# Substitutions in a minibinder for dipeptidyl-peptidase I

The target is dipeptidyl-peptidase I from Micromonospora sp.

Target sequence: MAGQLTIISGYSWAGDPSMMKAWLTTAPLTTCFTIYEDFRHYTGGVYKHRWGGLDGGHCVCVVGYSDHEQAWLCKNQWATGWGQVPRFGNEDVQPYLERGYFKIGYGECGIDATMWKVDGFSRIYTQ

Starting binder: MVKLYPEEALEVLDEIDKLLENYPFKGGSAEEFKKDMDKMMEKIVEILKAAAEGKSIDELKKILA

Predicted starting complex, target first:
């Protein structure tokens, strides 16, 4: 049977944003945070929780940050029409020409309480 | 700072994040939800450990059930 198997050789976690930023220079991270109703209506900019009730928890990939915007750049896996094309400050993150990214303020909704880094992985295609 | 990573690295993390979407929340107060988030963090360790052992996606989903 055809298939794909991912093997992770190691992982780390951090609770310190300075360490998270250092890791982002070499690898993307995973984080989980609190979802409120207003997050589901995000259309751009730096998200900060402003209204609505608790709507659950959610995990996303972190791919960058900007101290100028005081925000993390995250990739969400919901729908291709959700979010924005990745961009941070004056830098274009090579446009994948698809949406799915968002920016969220430092400390918002527990976004930077803890992040995980996969230290190594291999993919094996099985038959 | 924005970094371009290999597509495969982002795909691996997307797979992990999708597995975590199956975590059942108990509902209730915000304090109970915070405790559920703490337990979700423990499940991340379990998922990473099982993936390192080569377990299937179906097996990983059962860890979260």

All structures and effects on binding described here are computed rather than measured.

## A51→M

Should A51→M be adopted, the target is predicted to be held far more tightly. In the binder's second helix, A51 touches target I8. Methionine also reaches target T6, and its backbone hydrogen-bonds to that of I8. The longer side chain plausibly fills space that alanine leaves empty. This candidate becomes the incumbent, the design on which further substitutions are made.

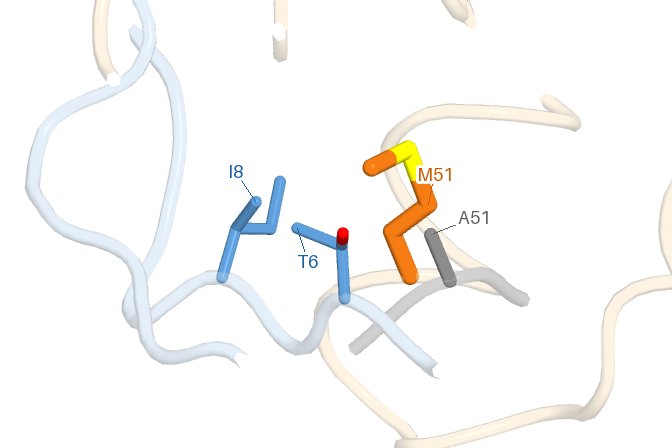
A51→M beside target T6 and I8, with the old side chain gray, the new one orange and target residues blue. In every panel, a dashed line is a polar contact in that particular model; the text counts only contacts that most of the models share.

## D14→E

The D14→E candidate is expected to bind about as tightly as the incumbent. Either acid at this first-helix position forms a salt bridge with target K75, and glutamate's extra packing apparently adds little. The incumbent stays.

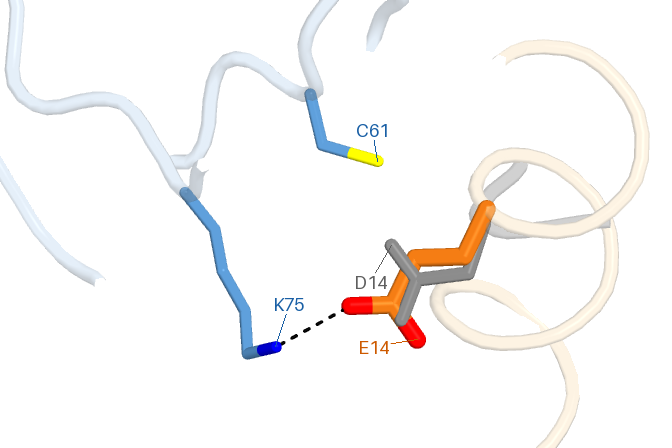
D14→E near target C61 and K75.

## V12→I and F25→S

Assessed for binding, the candidate with V12→I and F25→S is predicted to be far weaker than the incumbent. First-helix V12 rests against target T6 and F121, while the binder's loop residue F25 covers target G56 and G57. The candidate cannot be placed reliably, so its contacts are unknown. Crowding at 12 or loss of the ring at 25 could be responsible, and neither substitution is kept.

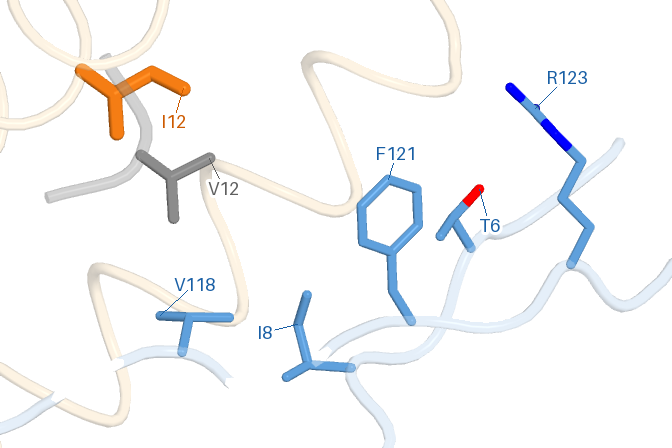
V12→I among target T6, V118 and F121.

## Y5→L and E8→I

Per the model, Y5→L with E8→I probably lowers affinity greatly. In the binder's opening loop, Y5 hydrogen-bonds to the backbone of target L24 and A27 and lies against P28 and V63. First-helix E8 touches target F121. No dependable pose emerges for the candidate, which is dropped. Leucine's lack of a ring and hydroxyl may matter, but isoleucine may share the blame.

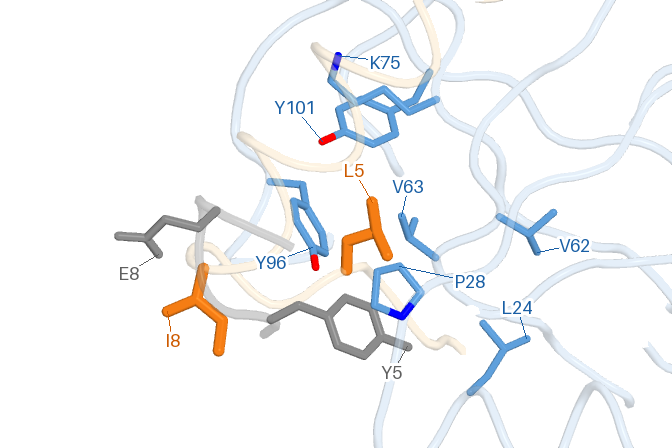
Y5→L and E8→I laid onto the earlier pose, near target L24, P28 and V63.

## E8→A and D14→L

With E8→A and D14→L in place, the target is predicted to be engaged about as well as by the incumbent. Binder A8 only grazes target F121, and binder L14 trades the salt bridge with target K75 for packing against C61. The bridge seems dispensable, at least in this combination. The incumbent stays.

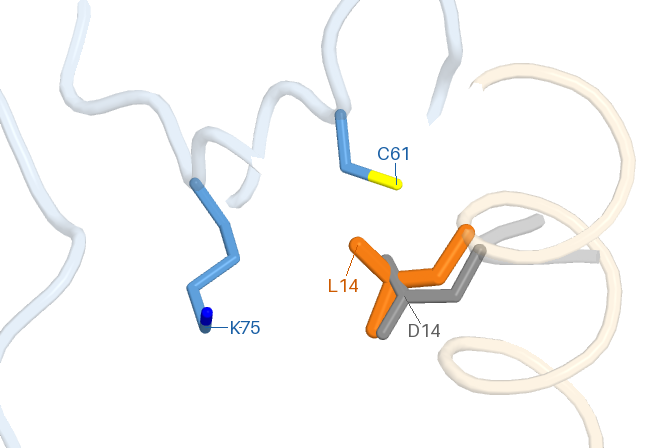
D14→L beside target C61 and K75.

## D14→E and F33→H

Should D14→E and F33→H be adopted, the target is expected to be held more tightly. Binder E14 retains the bridge to target K75. In the second helix, F33 lies against target L54, D55 and G56; histidine keeps L54 and G56 and adds a hydrogen bond to T34. Since D14→E alone makes little difference, the polar ring probably supplies the gain, at least alongside E14. Both substitutions enter the incumbent.

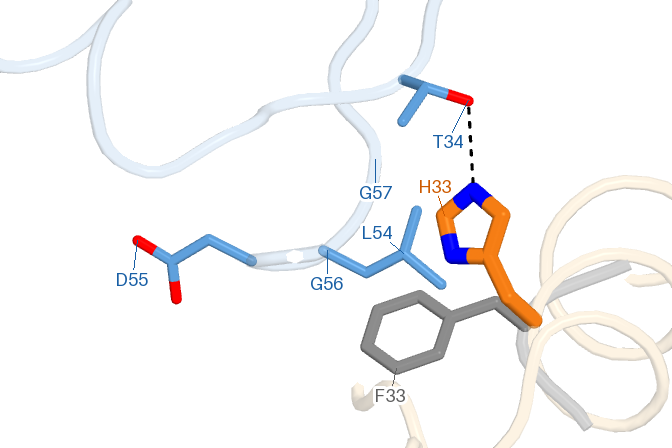
F33→H near target T34, L54 and G56.

## D17→W

The modelled D17→W complex is less tightly bound than the incumbent's. First-helix D17 hydrogen-bonds to target T30, to the backbone of C61 and, through its own backbone, to Q77. Tryptophan merely rests against target C59 and Q77, suggesting that bulk cannot replace this polar network. D17 stays.

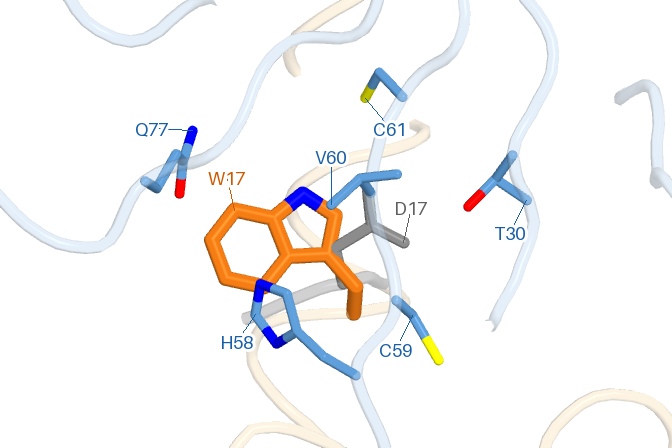
D17→W among target T30, C59, C61 and Q77.

## F25→R and G54→V

For the candidate with F25→R and G54→V, computed binding is far weaker. Both positions lie in binder loops. F25 covers target G56 and G57, whereas arginine only brushes D55 and G56. Binder residue 54 hardly meets target L5 and I7 in either form. Glycines expose backbone that suits a flat ring, so losing F25 is a plausible cause, although valine could also strain its loop. Neither is kept.

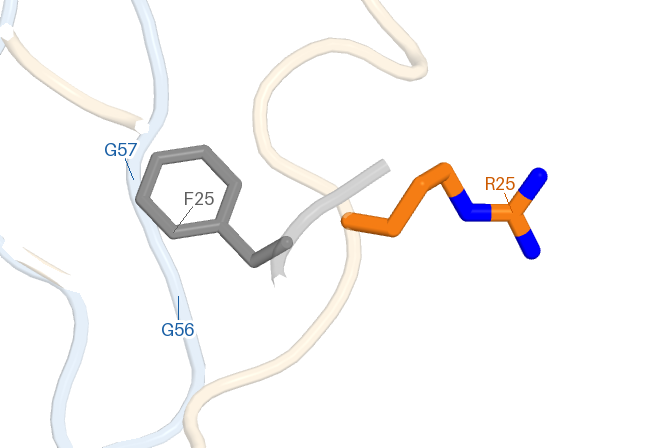
F25→R beside target G56 and G57.

## M37→Y

Per the model, M37→Y probably lowers affinity. Second-helix M37 sits against target C32 and F33. Tyrosine keeps these contacts and adds a hydrogen bond to the C32 backbone, while binder M40 loses target H58. The contacts do not clearly explain the decline; perhaps a rigid ring fits less easily than a flexible chain. M37 stays.

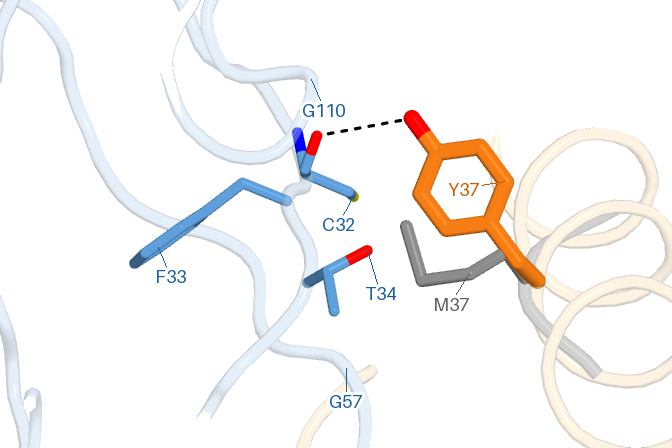
M37→Y near target C32 and F33.

## Y5→D and E8→L

With Y5→D and E8→L in place, predicted engagement is far worse, and the candidate has no trustworthy pose. Aspartate is short and charged, seemingly a poor replacement for a tyrosine nestled against target L24, P28 and V63. Binder E8, next to target F121, again changes too, so the causes cannot be separated. The incumbent stays.

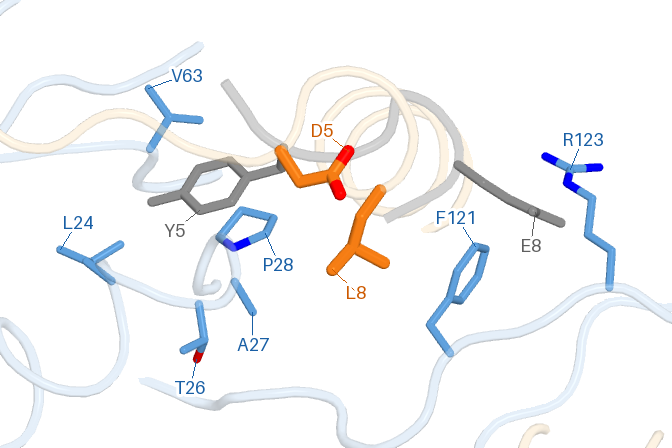
Y5→D and E8→L with target L24, P28, V63 and F121.

## E15→V and I44→M

Should E15→V and I44→M be adopted, the target is predicted to be held about equally tightly. First-helix position 15 loses its salt bridge with target R123. Second-helix position 44 keeps target W116 and exchanges C32 for T30 and C59. The effects may cancel or may each be small, and the pair is set aside.

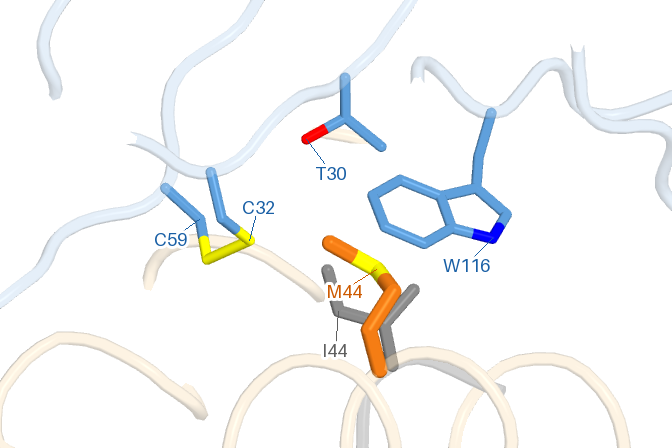
I44→M among target T30, C32, C59 and W116.

## V45→H and L48→H

The complex carrying V45→H and L48→H is expected to be about as tight as the incumbent's. In the second helix, V45 scarcely reaches the target, whereas H45 hydrogen-bonds to target Y11 and touches W13. Binder H48 preserves leucine's contacts with target I8, Y11 and W116. The cost of shielding polar rings from water may offset the added contacts. Neither is kept.

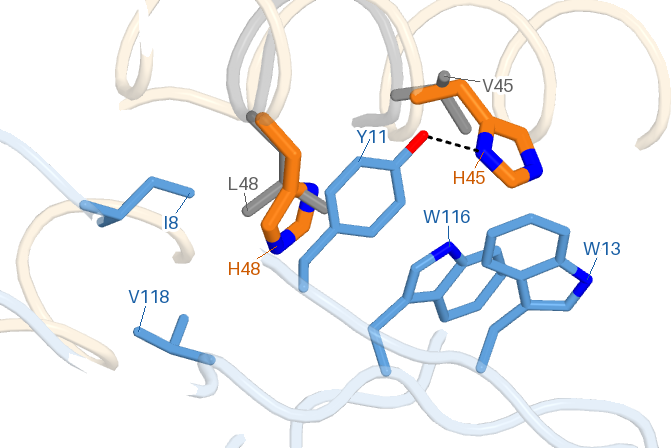
V45→H and L48→H near target I8, Y11, W13 and W116.

## E15→D

The E15→D candidate is computed to bind about as strongly as the incumbent. The shorter acid no longer forms the salt bridge to target R123, which suggests that this bridge contributes little. E15 stays.

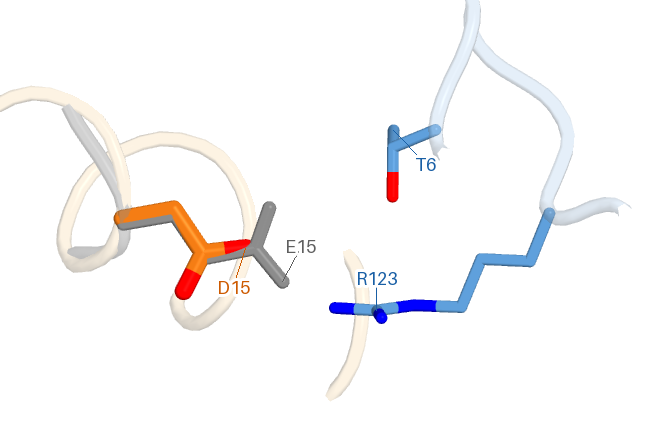
E15→D with target T6 and R123.

## E8→Q and E15→N

Per the model, E8→Q with E15→N probably reduces affinity. Binder Q8 still touches target F121, while binder N15 has no lasting contact. Elsewhere, binder M40 and M41 lose target H58 and C32, respectively. Because other candidates tolerate losing the bridge from position 15, the contacts offer no clear explanation. The pair is dropped.

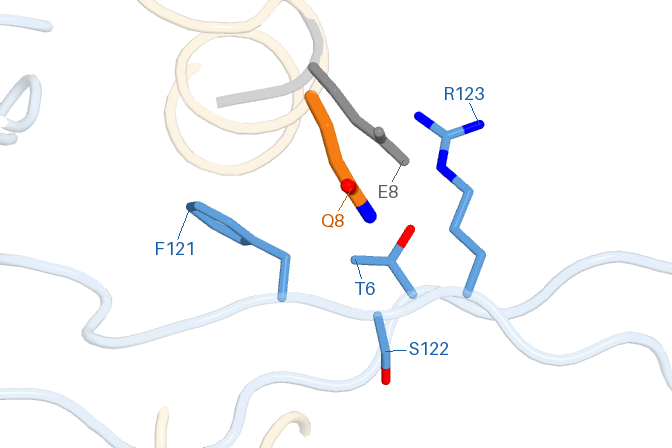
E8→Q near target F121 and R123.

## D17→N and A30→P

With D17→N and A30→P in place, modelled engagement roughly matches the incumbent's. Asparagine keeps the hydrogen bond to target T30 and the packing against C59 and V60, but loses the bonds to C61 and Q77. Second-helix residue 30 only skims target L54 either way. A compact polar group at 17 may therefore matter more than its charge. The incumbent stays.

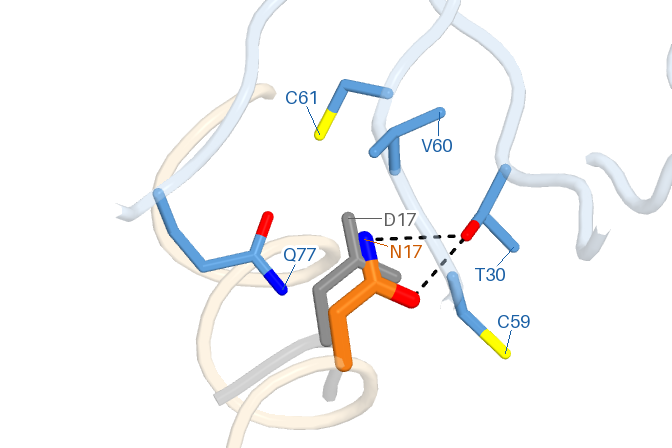
D17→N among target T30, C59, V60 and C61.

## M40→L and I44→M

Should M40→L and I44→M be adopted, the target is expected to be held more tightly. Binder L40 retains target C32, G57 and C59 but gives up H58. One helical turn away, M44 keeps target W116 and again moves from C32 to T30 and C59. These neighbours may share the surface more snugly, though neither is tested alone. Both enter the incumbent.

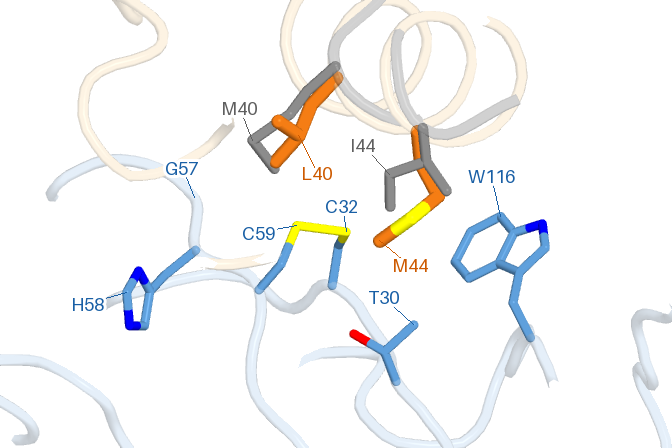
M40→L and I44→M beside target T30, C32, C59 and W116.

## A52→S

The A52→S complex is predicted to be about as tight as the incumbent's. Late in the second helix, alanine grazes target I7 and I8, and serine sits more fully against I8. This small addition apparently brings no benefit, so A52 stays.

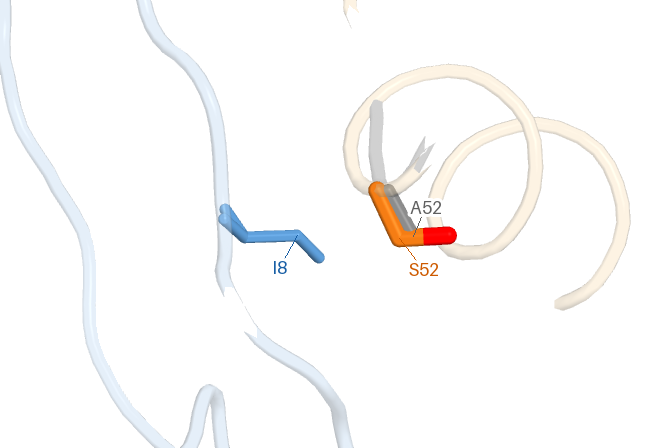
A52→S beside target I8.

## E8→L and K49→E

For the candidate with E8→L and K49→E, predicted binding is far weaker. Binder E8 rests against target F121 and second-helix K49 against target Y11, but neither replacement holds a stable contact. The binder shifts, losing backbone hydrogen bonds from its K3 to target Y96 and from its M51 to target I8. Either substitution could cause the shift, and neither is kept.

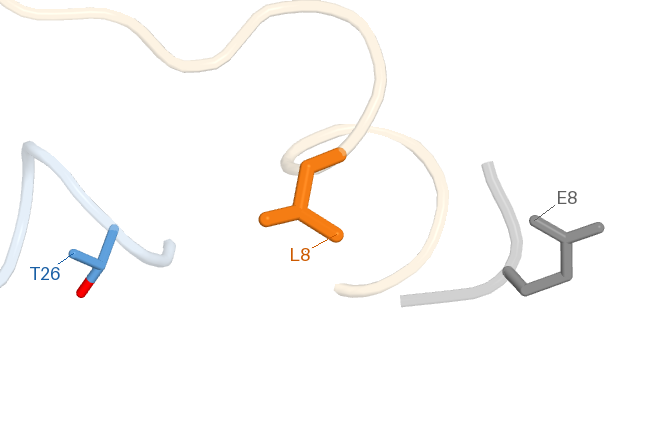
E8→L near target T26, with the old binder laid onto the new pose.

## What the predictions favor

The best design overall carries D14→E, F33→H, M40→L, I44→M and A51→M, and is predicted to bind far better than the starting binder.

Final sequence: MVKLYPEEALEVLEEIDKLLENYPFKGGSAEEHKKDMDKLMEKMVEILKAMAEGKSIDELKKILA

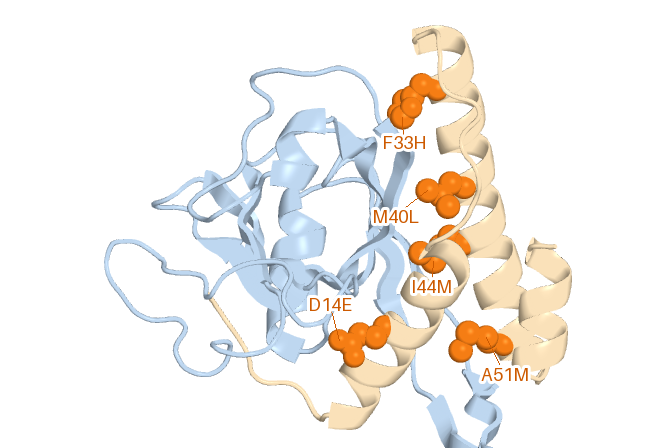
The final complex, with the target pale blue, the binder pale orange and side chains that differ from the start as orange spheres.

Along the binder's second helix, the predictions favor nonpolar, aliphatic side chains: methionine at 51 against target T6 and I8, methionine over tyrosine at 37, and leucine at 40 paired with methionine at 44 around target C59. They favor polar groups beside target threonines, with histidine at binder position 33 for T34 and aspartate or asparagine at 17 for T30. Binder positions 14, 15, 45, 48 and 52 appear more tolerant.

The predictions also favor keeping the binder's aromatic loop residues, Y5 near target P28 and F25 over target G56 and G57, although that evidence comes from paired substitutions. They disfavor bulky rings at binder positions 17 and 37. Leucine or isoleucine at 8 also calls for caution, since every pair containing one is predicted to bind far more weakly.